How does a small protein grip a surface with so few side chains to hold? This site on the fluoride-specific ion channel FluC from Arsenicicoccus is rich in glycine, alanine and serine, with larger hydrophobic residues and an arginine among them. A binder has to fit close to the backbone while accommodating both grease and charge.

The target sequence: MRLVDTLCLAVGAGLGSMVRYAVALRAPSREDLPRGAVATTAVNVTASLLIGMMLHWFVTGGLAQPLYALVGMGFAGSLGSWSPLAVGCAELVHRREWTLLATYLGGNVLGGVLAATLGWAVAGAA

The starting minibinder, 63 residues long: MEEVVEKGEEKLEEKLEEGPSKFEFFLLAMIDGLIMIIANPNSSPETREMAADIIIRIMKYLN

This is the structural model for those sequences.
Amino acid sequence: MRLVDTLCLAVGAGLGSMVRYAVALRAPSREDLPRGAVATTAVNVTASLLIGMMLHWFVTGGLAQPLYALVGMGFAGSLGSWSPLAVGCAELVHRREWTLLATYLGGNVLGGVLAATLGWAVAGAA
Amino acid sequence: MEEVVEKGEEKLEEKLEEGPSKFEFFLLAMIDGLIMIIANPNSSPETREMAADIIIRIMKYLN
């Protein structure tokens, strides 16, 4: 593990956390969904798009390892709100709102997969 | 790994109550982001270990 990769990971993580918080403050709330569900979905989809792009460039040799640590591992990794997703899903289980649970969990997982696929494709066109 | 995440969360709560400087605020943001990286299902085991090591180093500095 190189020092520059470690510092890049740490800096990226901090920036991702700050962006995630800023999104949480500005995202609209929906009374039928867990608190922060809109923000969680937005950051997860965005982070997945970034991960797809970064992975393509990293695998094809177009991205240096410190930049992958900064943007792919650090920033995109911390931007994604997977713990809040799990908490929100548990809340929906408690409420026994199975349709909303399927929509919320499915939307985040499928949205993430689609966004990562799109990010990979966008990186390939660039 | 769980122990590092738990200790990181405790440090984050403790420092936020004390009212951190701008530098300390960014260090706490780094801890929060690193905890999220560990929780992220896309993170490799190597990435999670890097994140845990950094959390430990930041916690030692803040003490």

Every structure here is computed, and every verdict on binding comes from those predicted interfaces rather than from measurement. Each step mutates the current lead, meaning the best binder so far.

Is aspartate 32 to glutamate, together with asparagine 42 to serine, beneficial, detrimental or neutral? Neutral, by prediction. On the binder's second helix, either acid hydrogen-bonds to the target's Ser17 and forms a salt bridge with its Arg20, so the extra length seems tolerable. Loop position 42 only grazes the target before and after. The starting design remains the current lead.

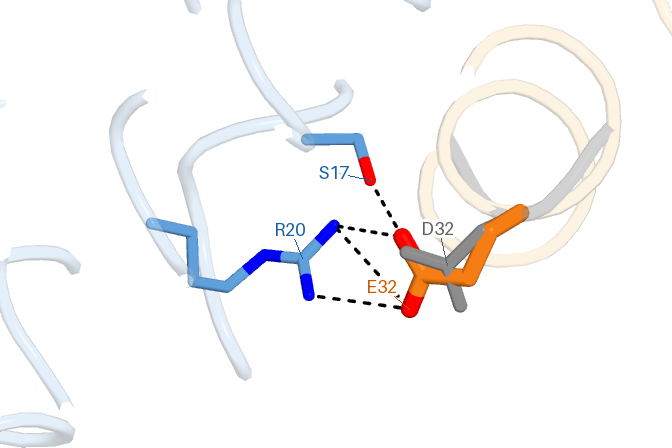
Aspartate 32 to glutamate, with the old side chain gray, the new one orange, and the target's Ser17 and Arg20 blue. In every panel, a dashed line is a polar contact in that particular model; the discussion ignores those that don't recur across predictions.

Does binding get worse or better with isoleucine 37 to serine? Worse, the prediction says. From the second helix, Ile37 rests against the target's Ala13, Gly74, Gly77 and Ser78, whereas the serine variant cannot be placed reliably. A small polar group probably covers this patch poorly, and isoleucine stays.

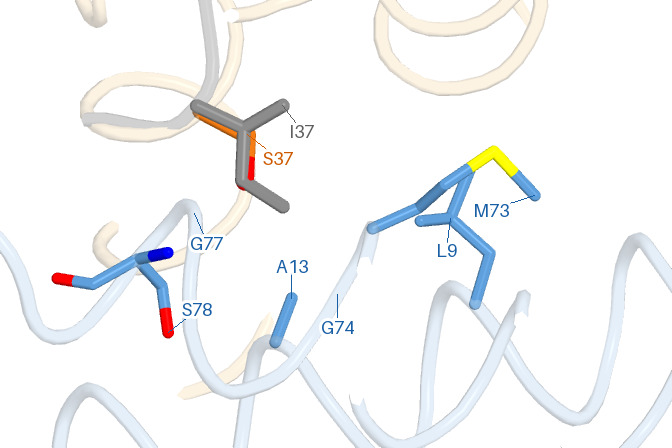
Isoleucine 37 to serine, near the target's Ala13, Gly74, Gly77 and Ser78.

Is the variant with alanine 29 to leucine a worse binder than the current lead? No, it is predicted to be about equivalent. Ala29, on the second helix, scarcely reaches the target, while leucine meets the target's Met18 and Tyr21. The binder's Asp32 also gains a hydrogen bond to Tyr21, though its Met30 leaves the target's Gly14. The added contacts bring no clear gain, and the mutation is set aside.

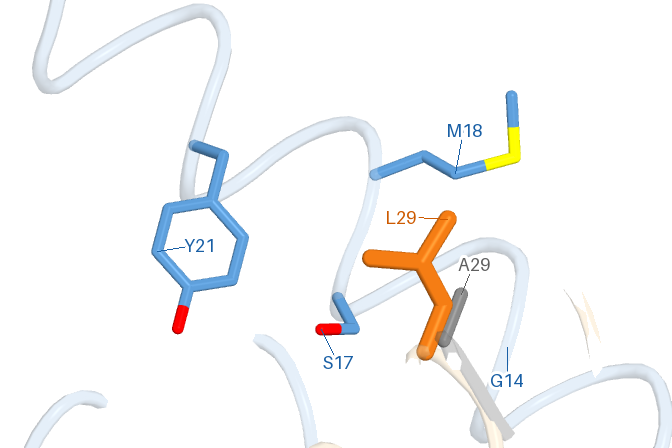
Alanine 29 to leucine, near the target's Met18 and Tyr21.

Would you call asparagine 40 to glutamate helpful, harmful or neutral? Harmful, as modelled. Asn40, in a binder loop, hydrogen-bonds to the backbone of the target's Gly77 and lies against its Trp82. With glutamate, no dependable complex emerges, perhaps because a carboxylate cannot donate a hydrogen bond as an amide can. Asparagine is kept.

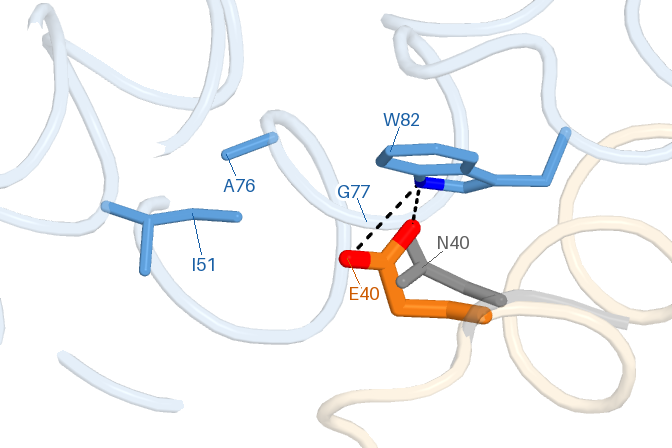
Asparagine 40 to glutamate, near the target's Gly77 and Trp82.

Do methionine 30 to glutamine and methionine 36 to glutamate together weaken or strengthen binding? They are predicted to weaken it, and both are dropped. On the second helix, Met30 covers the target's Ala10 and Gly14, and Met36 lies across its Arg20, Ser78, Ser81 and Pro84. The variant's placement is uncertain. Lost hydrophobic packing is a plausible cause, but neither mutation can be blamed alone.

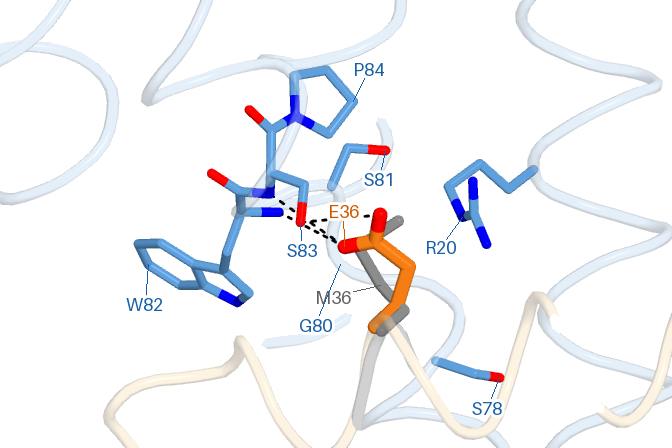
Methionine 36 to glutamate, near the target's Arg20, Ser78, Ser81 and Pro84.

Does methionine 30 to tyrosine, with threonine 47 to tryptophan, make a poorer binder than the current lead? Yes, the computed result is worse. Met30 faces small target residues, and Thr47, on the binder's third helix, touches the target's Met73. With the two rings there is no convincing fit, possibly because one or both crowd the interface. Neither is retained.

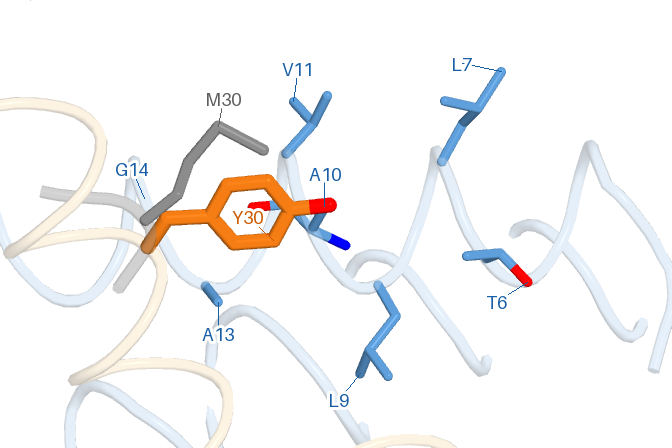
Methionine 30 to tyrosine, with the variant laid onto the earlier pose, near the target's Ala10 and Gly14.

Is isoleucine 37 to valine a gain, a loss or neither? Neither, by prediction. Valine keeps the contacts with the target's Gly77 and Ser78 but gives up its Ala13 and Gly74. Given the serine result, a branched hydrophobic group appears to matter more than its full reach. The current lead keeps isoleucine.

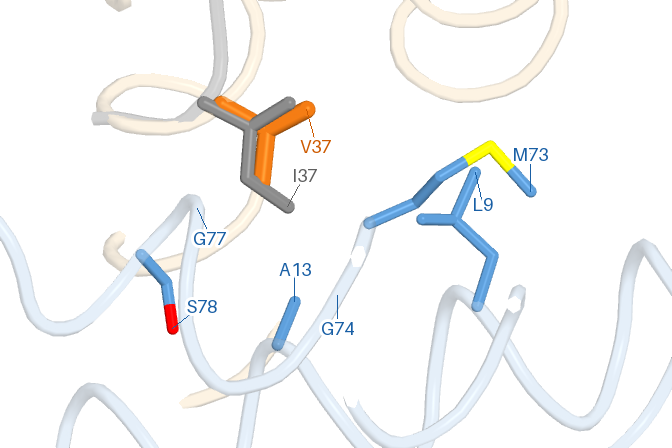
Isoleucine 37 to valine, near the target's Ala13, Gly74, Gly77 and Ser78.

Will aspartate 32 to serine make binding worse or better? Worse is the expectation. Aspartate engages the target's Ser17 and Arg20, and with serine the binder has no well-defined position. Since glutamate is tolerated, the likely trouble is lost charge, lost reach or both. Aspartate stays.

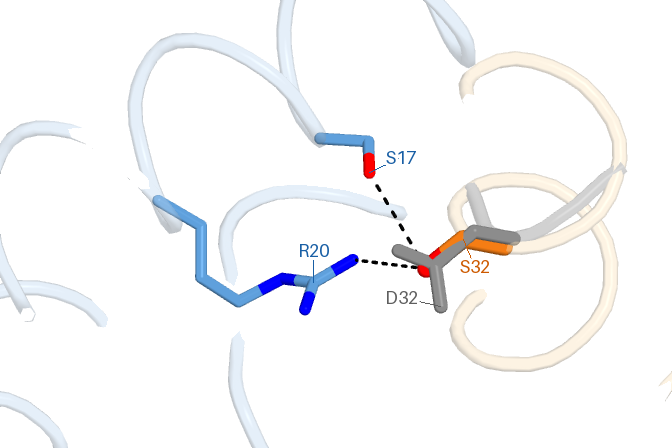
Aspartate 32 to serine, near the target's Ser17 and Arg20.

Does phenylalanine 26 to glutamate, with methionine 30 to phenylalanine, fall behind the current lead? Yes, predicted binding is worse, and the pair is discarded. Phe26, on the second helix, lies over the target's Gly14 and Met18, beside the patch that the binder's Met30 covers. The variant yields no trustworthy arrangement. Charge on a greasy surface, extra bulk at position 30, or both could be responsible.

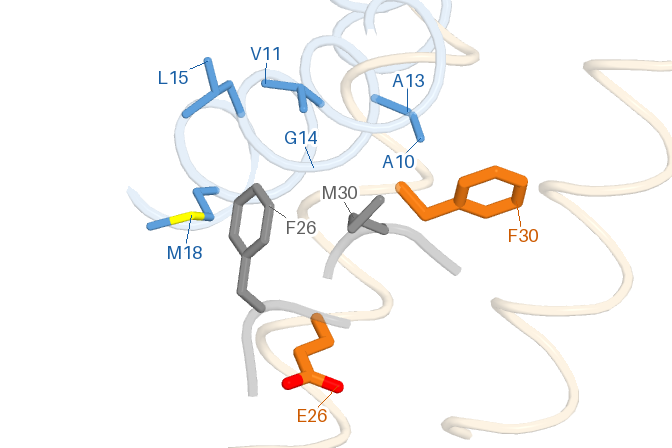
Phenylalanine 26 to glutamate and methionine 30 to phenylalanine, laid onto the earlier pose, near the target's Ala10, Gly14 and Met18.

Which word fits leucine 12 to isoleucine: beneficial, detrimental or neutral? Beneficial, as computed. Neither residue makes lasting contact with the target from the first helix, and elsewhere the binder's Met50 loses touch with the target's Asp5. The contacts do not explain the gain. Ile12 joins the current lead.

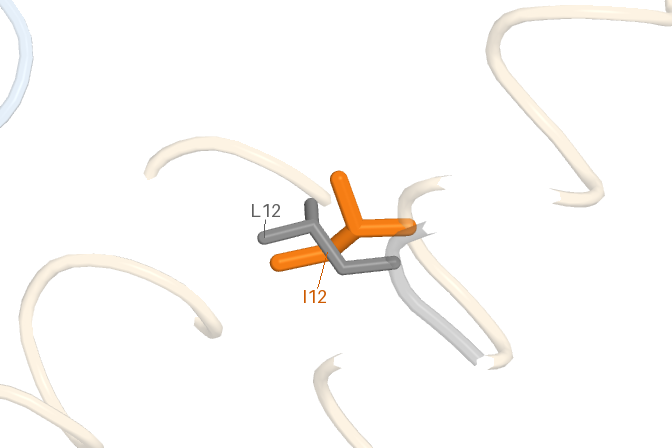
Leucine 12 to isoleucine, with no target residue close enough to draw.

Is binding worse or better with aspartate 32 to glutamate alone? Most likely neither, the prediction suggests. Glutamate again preserves the hydrogen bond to the target's Ser17 and the salt bridge to its Arg20, suggesting that the carboxylate counts for more than its exact tether. Asp32 remains.

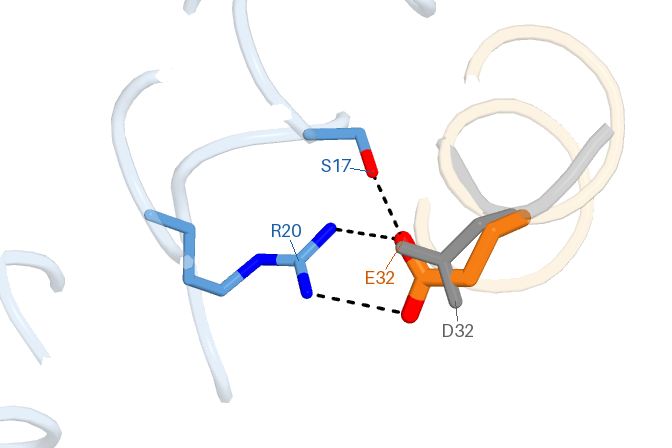
Aspartate 32 to glutamate, near the target's Ser17 and Arg20.

Is glycine 33 to valine, with isoleucine 37 to tyrosine, worse than the current lead? Yes, it is predicted to be far worse. Gly33, on the second helix, just brushes the target's Ala13, Ser17, Arg20 and Ser78, a turn from where the binder's Ile37 meets the target's glycines. Enlarging both leaves no credible docking. Crowding may hold the helices apart, though the mutations cannot be judged separately. Both are dropped.

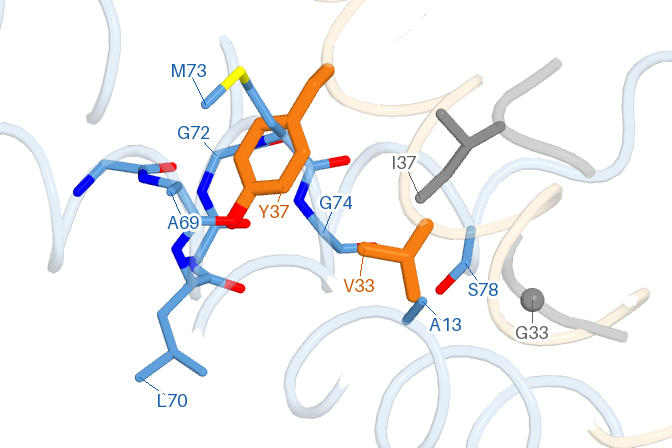
Isoleucine 37 to tyrosine and glycine 33 to valine, laid onto the earlier pose, near the target's Ala13, Met73, Gly74 and Ser78.

Does glutamate 2 to histidine, with alanine 29 to leucine, help, hurt or change nothing? It helps predicted binding, and both mutations enter the current lead. Position 2, on the first helix, has no persistent target contact either way. Leu29 again reaches the target's Met18 and Tyr21, while the binder's Asp32 gains its hydrogen bond to Tyr21 and its Met30 loses the target's Gly14. Yet leucine alone is neutral in the starting design, so these contacts cannot settle the credit: His2, or the combination with Ile12, may matter.

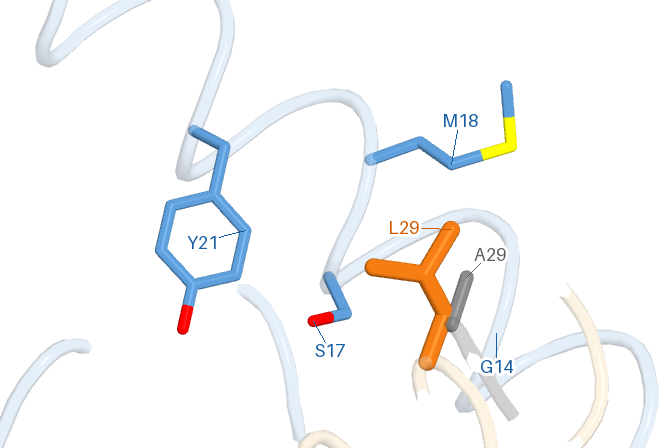
Alanine 29 to leucine, near the target's Gly14, Ser17, Met18 and Tyr21.

Does binding get worse or better with methionine 36 to tyrosine? Better, according to the prediction. Tyrosine retains methionine's contacts with the target's Arg20, Ser78, Ser81 and Pro84, losing the one with Gly80. It gains no new partner, but a flat, rigid ring may sit better against arginine and proline than a flexible chain does. Tyr36 is carried forward.

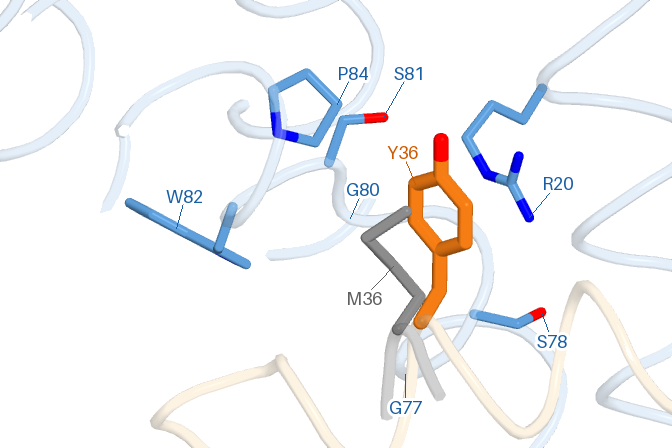
Methionine 36 to tyrosine, near the target's Arg20, Ser78, Ser81 and Pro84.

Does tyrosine 36 to threonine give a worse binder than the current lead? Yes, a far worse one, as modelled. Threonine hydrogen-bonds to the target's Arg20 and still touches its Ser78, but no longer covers Ser81 or Pro84. The binder's Leu29 and Asp32 also lose the target's Tyr21, although its Met30 regains Gly14. A new hydrogen bond apparently cannot replace broad packing, and tyrosine stays.

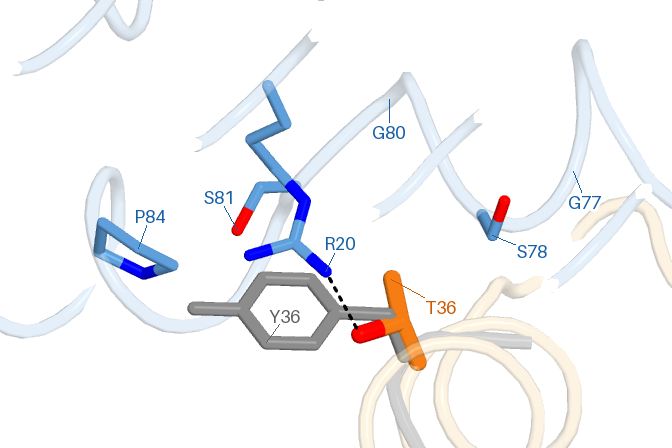
Tyrosine 36 to threonine, near the target's Arg20, Ser78, Ser81 and Pro84.

Is asparagine 40 to valine beneficial, detrimental or neutral? Strongly detrimental, by prediction. Valine's side chain cannot reproduce asparagine's hydrogen bond to the target's Gly77 backbone, and the variant has no reliable binding mode. Together with the glutamate result, this suggests that the amide matters beside the target's Trp82. Asn40 stays.

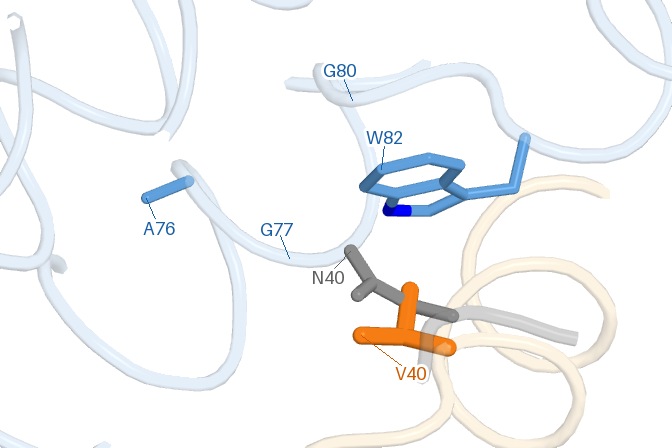
Asparagine 40 to valine, near the target's Gly77 and Trp82.

The best design overall carries glutamate 2 to histidine, leucine 12 to isoleucine, alanine 29 to leucine and methionine 36 to tyrosine. Its predicted binding is far better than the starting design's, and its interface is modelled with confidence.

Its sequence: MHEVVEKGEEKIEEKLEEGPSKFEFFLLLMIDGLIYIIANPNSSPETREMAADIIIRIMKYLN

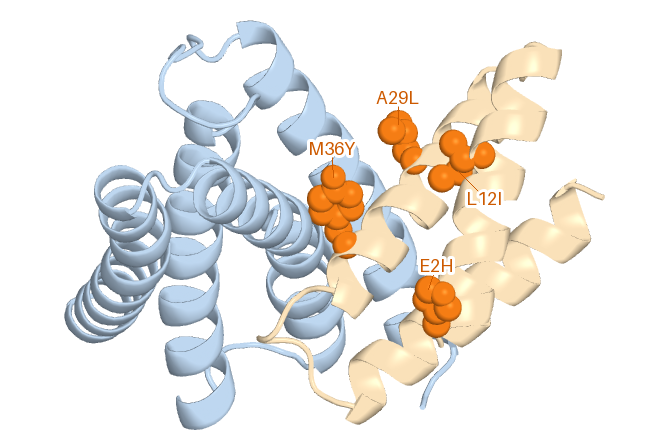
The final complex, with the target pale blue, the binder pale orange, and side chains that differ from the start as orange spheres.

What, then, does this target want? The predictions favor an interface carried by the binder's second helix: an acid at 32 for the target's Ser17 and Arg20, a broad side chain at 36, with tyrosine the best tried, and isoleucine or valine at 37 for the glycine-rich patch. In the following loop, they favor asparagine at 40 for the target's Gly77 backbone. The binder's Phe26, Leu29, Met30 and Leu34 add hydrophobic cover, with Pro41, Thr47, Met50 and Ile54 extending the contact, though their individual worth is not established.

The predictions disfavor small polar residues at 32, 36 or 37, and glutamate or valine at 40. More tentatively, because those mutations come in pairs, they warn against charge or polarity at 26, 30 and 36 in place of hydrophobic surface, and against added bulk at 30, 33, 37 and 47.